Target, UDP-N-acetylmuramate–alanine ligase from the FCB group of bacteria (possibly a single domain): MESLFSYGTLQYRKVQIETFGRILNGTNDILIGYKLKELKIKNQDVINTSGEENHPIIYKTENKSDFIKGILFKVYKEEIILSDKYEACNYKRINLKFQSGKSGWVYVEK

Starting design, a 92-residue minibinder: GKRRLIVMVSAALLEKYAGNERIQRLILRMNRFMIRMARRGASAEELAAYAESVLRANGLSVEEFRERFRELRERYRAEATPEDLAEEAADQ

Folding the sequences together gives this model.
Amino acid sequence: MESLFSYGTLQYRKVQIETFGRILNGTNDILIGYKLKELKIKNQDVINTSGEENHPIIYKTENKSDFIKGILFKVYKEEIILSDKYEACNYKRINLKFQSGKSGWVYVEK
Amino acid sequence: GKRRLIVMVSAALLEKYAGNERIQRLILRMNRFMIRMARRGASAEELAAYAESVLRANGLSVEEFRERFRELRERYRAEATPEDLAEEAADQ
């Protein structure tokens, strides 16, 4: 299984059910050195799934006092492929280490 | 459960038709519909038949899909956890 850190609409039950057909299991975690801003989503299918036109996106800072609270989910490799299609073209997916010492995938600004 | 098999099938199709945006959107819609079918008790055979009908209607190879579906179903069964099997039984 893979780990996927979500700070946005992938946390929503509706999004999880429509994308993966299940509710995901995860634990709270923190990503240090990142800040959040809003991104206006243009993909109508994504907006219809999440119910929101503005989704959070994160970018790296040089300040270790900046942090993002999120949920680290356990997912199958096939679910990562579907998640990439849901997050769309404005994000890149990288592997990062969290405050807990666990590692996982995160969608960040390109 | 069968929902994991559906996601495995959808992921394989997304990889096969990489670069074809129209087909990619079709696969994503098909994934959502098959998930709803499985929640209503559709069998793996019914899910396969639906996927075949969608592929045929769009000029895509049903024969290649049938081969891939058999392979993925065997992989799913070999990798299925007790939770996957319990979920599949509960859906029936």

The site was largely helical. Target residues Phe20, Ile81 and Leu82 offered nonpolar surface, alongside the charged Glu78, Glu79 and Lys85 and the loop residues Gly21 and Tyr76. The binder met it mainly through helices 1 and 2. Each trial made a change to the template, meaning the best design up to that point. All structures and binding effects came from computation, not from experiment.

## Trial 1: Val7Asp

Against the template, Val7Asp was predicted to lose on binding by a wide margin. Val7, in binder helix 1, had nestled among target Phe20, Glu78, Glu79 and Leu82, whereas the variant could not be placed reliably on the target. Burying a carboxylate beside nonpolar groups and two glutamates probably incurred both desolvation and charge repulsion.

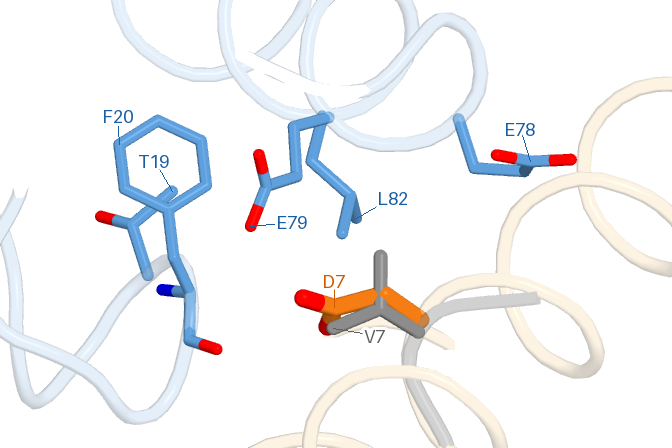
Val7Asp overlaid on the template's pose, with the old side chain in gray, the new one in orange, and target Thr19, Phe20, Glu78, Glu79 and Leu82 in blue. In every panel, a dashed line is a polar contact in that particular model; only those that persist from model to model count as bonds in the text.

## Trial 2: Arg39Gln

With Arg39Gln in place, predicted binding fell. At this position in binder helix 2, arginine and glutamine both only grazed target Ile17, so the contacts did not explain the decline.

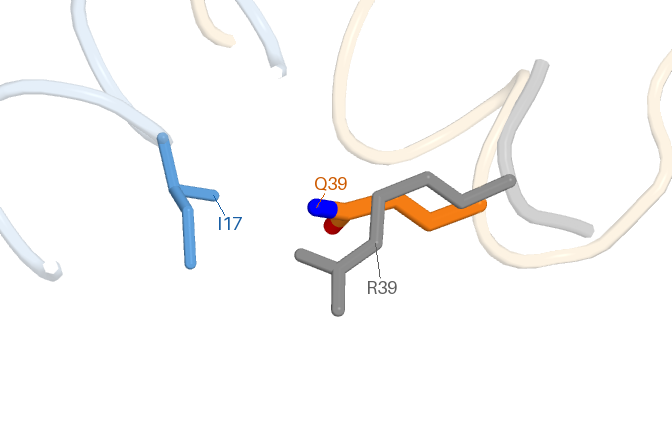
Arg39Gln beside target Ile17.

## Trial 3: Val7Thr

The computed effect of Val7Thr was a large reduction in target engagement. No dependable bound arrangement emerged. Threonine nearly matches valine in shape but replaces a methyl group with a hydroxyl, which suggested that even modest polarity was costly next to target Phe20 and Leu82.

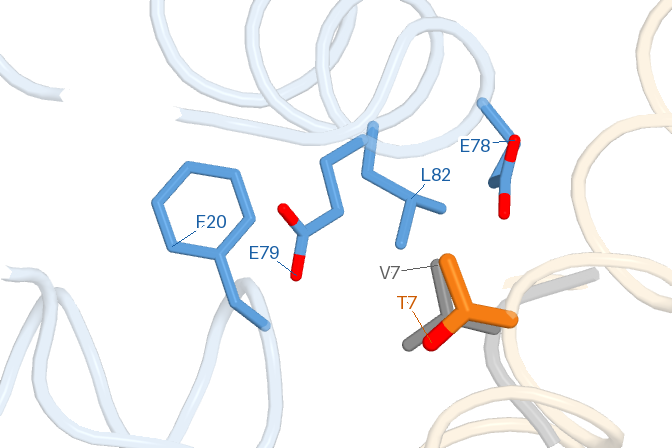
Val7Thr among target Phe20, Glu78, Glu79 and Leu82.

## Trial 4: Met8Asp

In short, Met8Asp made predicted binding much worse. Met8, in binder helix 1, had rested against target Glu78, and with aspartate the binder's placement became uncertain. A short, acidic side chain presumably gave up the nonpolar contact while repelling the glutamate.

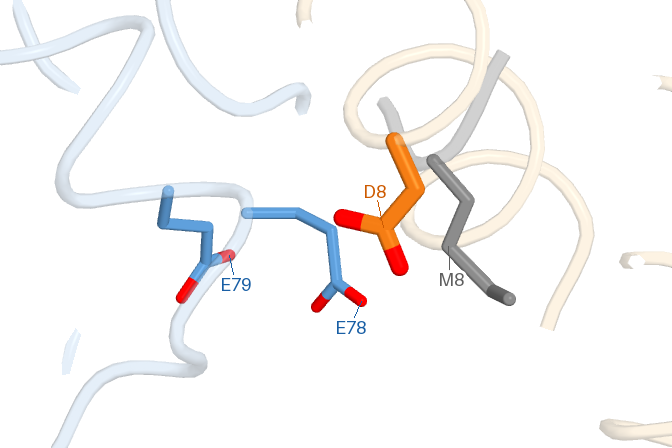
Met8Asp overlaid on the template's pose, near target Glu78 and Glu79.

## Trial 5: Arg75Lys

After Arg75Lys, the binder was expected to bind about as before. Arg75, in binder helix 4, had formed a salt bridge with target Glu78, which the lysine scarcely reached. Elsewhere, binder Asp84 gained a hydrogen bond to target Tyr76. That bond or the retained positive charge may have offset the lost bridge. The change was not carried forward.

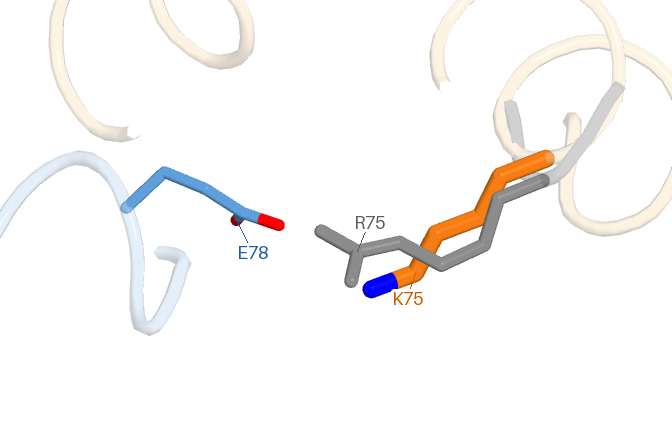
Arg75Lys beside target Glu78.

## Trial 6: Arg75Gln

Compared with the template, Arg75Gln lost ground on computed binding. The salt bridge to target Glu78 again gave way to a marginal contact. Since lysine had been tolerated with similarly little contact, a positive charge near this acidic patch may have mattered more than the bridge itself.

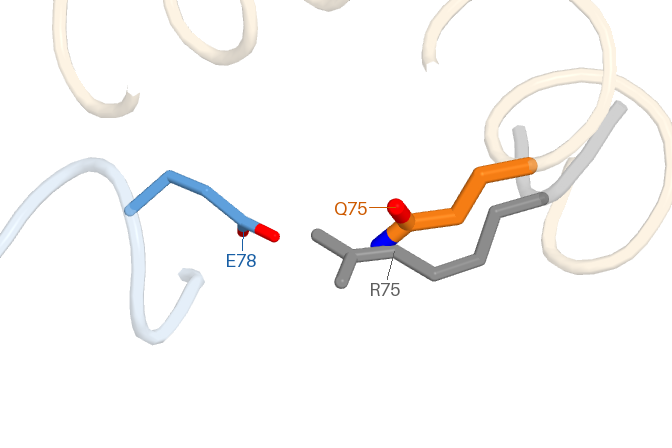
Arg75Gln beside target Glu78.

## Trial 7: Leu28Gln

With Leu28Gln in place, modelled binding stayed about level. Leu28, in binder helix 2, had lain against target Lys85. Glutamine preserved that contact and added a hydrogen bond to the lysine's backbone, which perhaps just repaid the cost of removing water from the amide. The template kept its leucine.

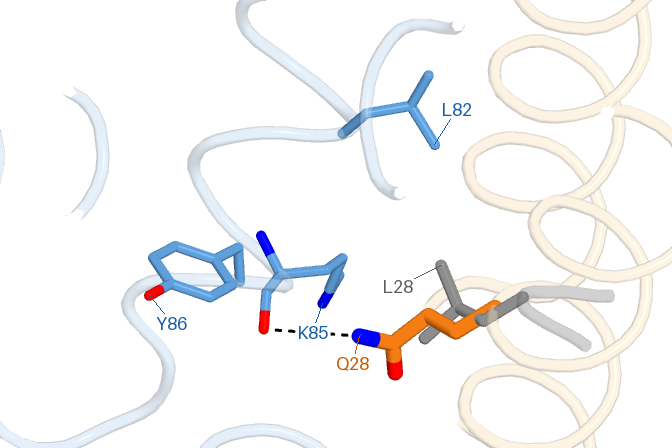
Leu28Gln with target Leu82, Lys85 and Tyr86.

## Trial 8: Arg4Lys

Arg4Lys greatly reduced predicted target engagement. Both side chains leaned on target Tyr76 from binder helix 1, so the contacts alone did not account for the loss. Arginine's flat guanidinium group may have suited the aromatic ring better than lysine's compact ammonium group, despite their equal charge.

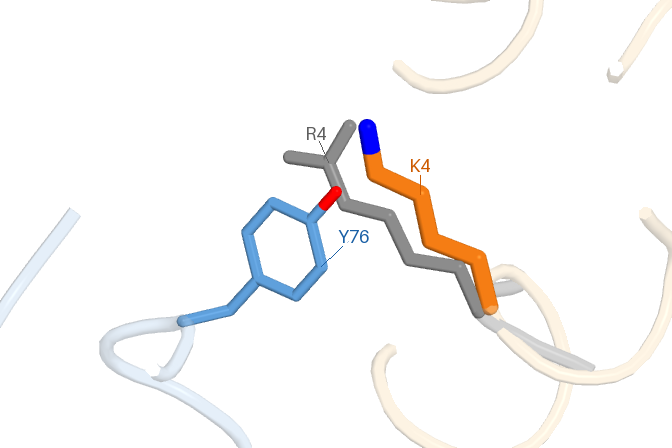
Arg4Lys next to target Tyr76.

## Trial 9: Met8Asn

Met8Asn, in brief, gave far poorer modelled binding. Where methionine had contacted target Glu78, asparagine left the complex without a well-defined geometry. Because asparagine is neutral, charge repulsion could not explain both this result and that of Met8Asp. Loss of nonpolar bulk was the more plausible common cause.

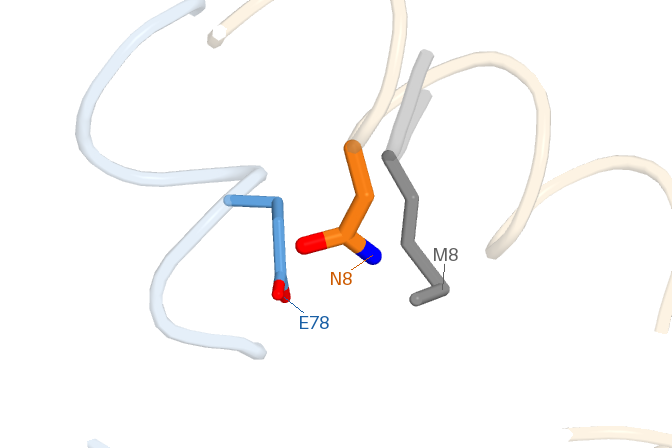
Met8Asn overlaid on the template's pose, beside target Glu78.

## Trial 10: Ala11Asn

After Ala11Asn, the binder was predicted to bind much more loosely. Ala11, in binder helix 1, had tucked its methyl group against target Glu78 and Ile81, and the variant had no trustworthy placement. The helices probably approached too closely here to admit a larger, polar side chain.

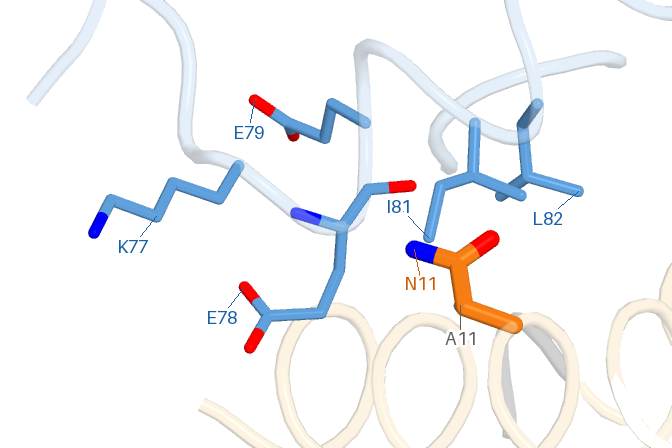
Ala11Asn overlaid on the template's pose, with target Lys77, Glu78, Glu79, Ile81 and Leu82.

## Trial 11: Leu14Gln

Against the template, Leu14Gln lost heavily on computed binding. Leu14, in binder helix 1, had sat against target Ile81 and Lys85, but with glutamine the binding mode was unresolved. An amide was probably a poor partner for the isoleucine and for the hydrocarbon stem of the lysine.

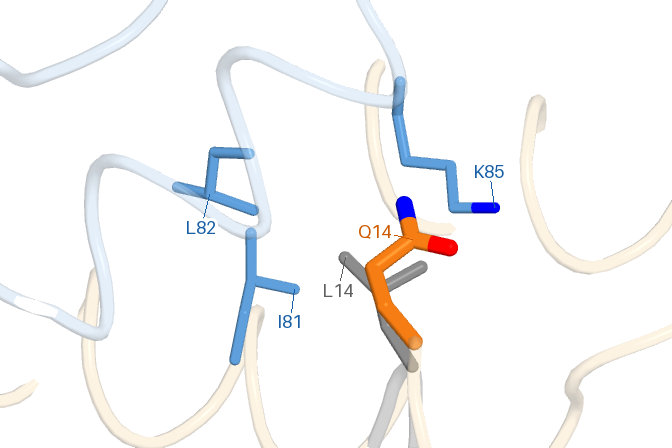
Leu14Gln with target Ile81, Leu82 and Lys85.

## Trial 12: Asn31His

With Asn31His in place, predicted binding rose, and this variant became the template. Asn31, in binder helix 2, had formed a hydrogen bond to the backbone of target Thr19. Histidine kept that bond and also reached target Leu82, although binder Arg32 lost its contact with target Glu18. The imidazole ring probably helped by combining a hydrogen-bonding group with a broader surface for packing.

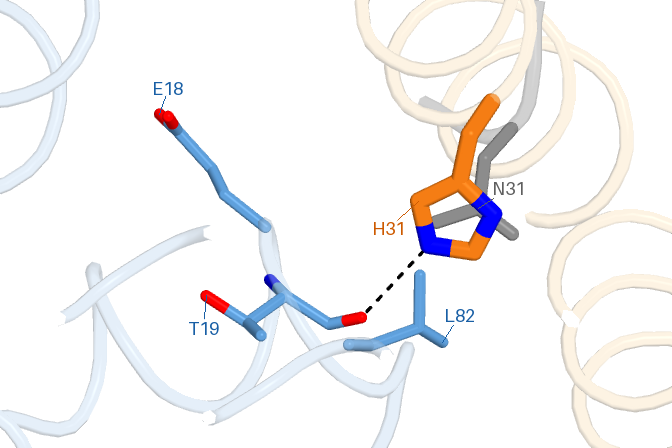
Asn31His with target Glu18, Thr19 and Leu82.

## Trial 13: Leu14Arg

The modelled effect of Leu14Arg was a steep drop in engagement relative to the new template. Leucine's fit against target Ile81 and Lys85 gave way to an uncertain complex. Arginine is long and positively charged, so it may have crowded the isoleucine and repelled the lysine.

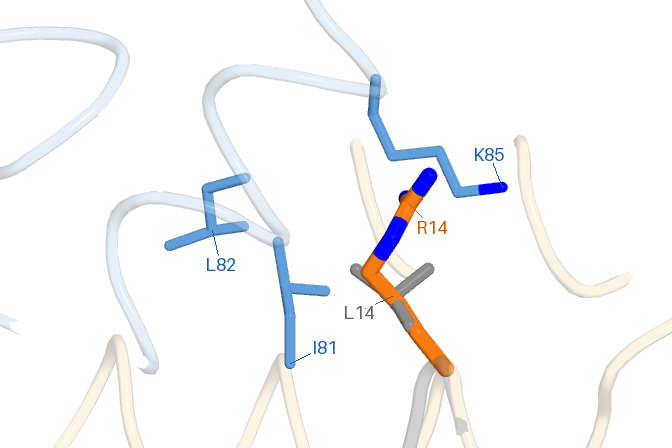
Leu14Arg overlaid on the template's pose, near target Ile81, Leu82 and Lys85.

## Trial 14: Leu14Lys

Put briefly, Leu14Lys was predicted to give much weaker binding. Again the binder could not be positioned with any certainty. Lysine's methylene chain apparently could not stand in for a branched, uncharged leucine against target Ile81, and its charge would have lain near target Lys85.

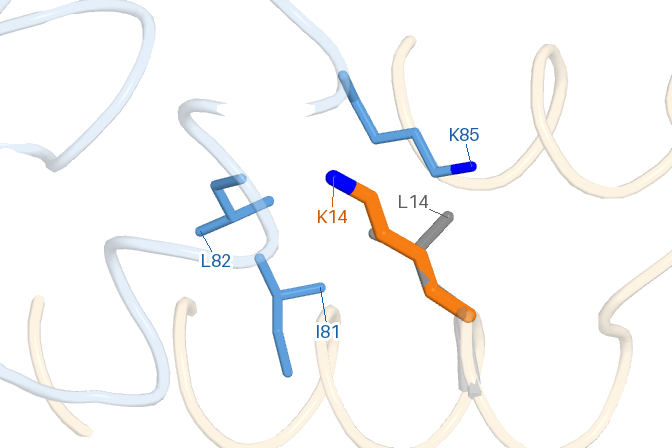
Leu14Lys overlaid on the template's pose, near target Ile81, Leu82 and Lys85.

## Trial 15: Leu14Tyr

After Leu14Tyr, the binder was expected to hold the target far more loosely. Tyrosine contacted target Leu82 as well as Ile81 and Lys85. Binder Arg32 gained a hydrogen bond to target Thr49, while binder Leu28 parted from target Lys85. These shifts suggested that the bulky ring had disturbed the wider fit, at a cost that the added contacts did not repay.

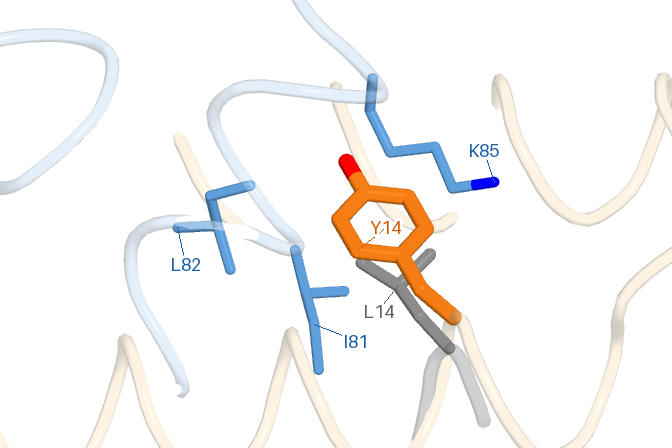
Leu14Tyr with target Ile81, Leu82 and Lys85.

## Trial 16: Met8Ile

Against the template, Met8Ile was predicted to win on binding, and the change was kept. Isoleucine lay against target Glu78 as methionine had, so no new partner at this position explained the gain. Unlike aspartate and asparagine, it preserved a nonpolar surface, and being less flexible than methionine, it may have sacrificed less freedom on binding.

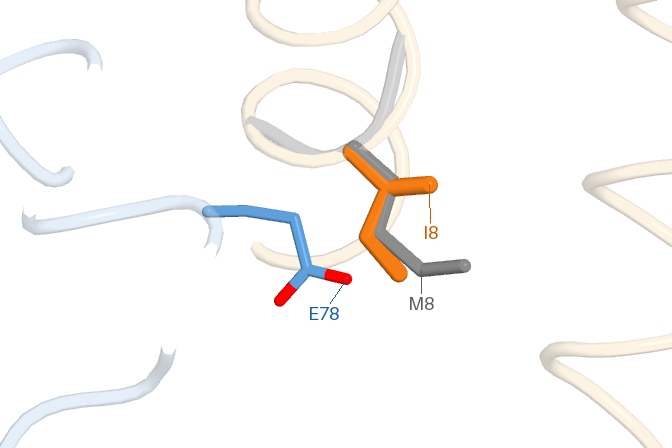
Met8Ile beside target Glu78.

## Final design

The best design overall carried Met8Ile/Asn31His: GKRRLIVIVSAALLEKYAGNERIQRLILRMHRFMIRMARRGASAEELAAYAESVLRANGLSVEEFRERFRELRERYRAEATPEDLAEEAADQ

It was predicted to bind far better than the starting design, and its interface was modelled with confidence. Most original contacts persisted, although binder Leu14 no longer lay against target Lys85 and the salt bridge from binder Arg75 to target Glu78 was absent. Binder Arg29 and Arg32 formed salt bridges with target Asp45, while binder Arg39 and Glu87 rested against target Ile17 and Arg22, respectively. No trial isolated the contribution of these added contacts.

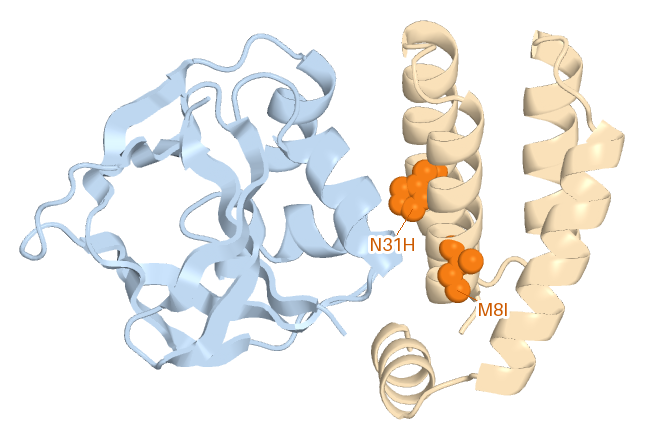
The final complex, with the target in pale blue, the binder in pale orange and the Met8Ile/Asn31His side chains as orange spheres.

## What the target wanted from a binder

The predictions favored a closely fitted nonpolar face on binder helix 1, set against target Phe20, Glu78, Ile81 and Leu82. It consisted of valine at position 7, a hydrophobic residue at 8 (isoleucine over methionine), a small alanine at 11 and leucine at 14. Around this face, they favored arginine at binder position 4 against target Tyr76, and histidine at 31 to engage both the target's Thr19 backbone and Leu82. In the starting design, binder position 75 did better with a positive charge, 39 preferred arginine to glutamine, and 28 accepted either leucine or glutamine.

The changes to avoid, according to the predictions, were polar or charged side chains at binder positions 7, 8, 11 and 14, a bulky tyrosine at 14, and lysine in place of Arg4.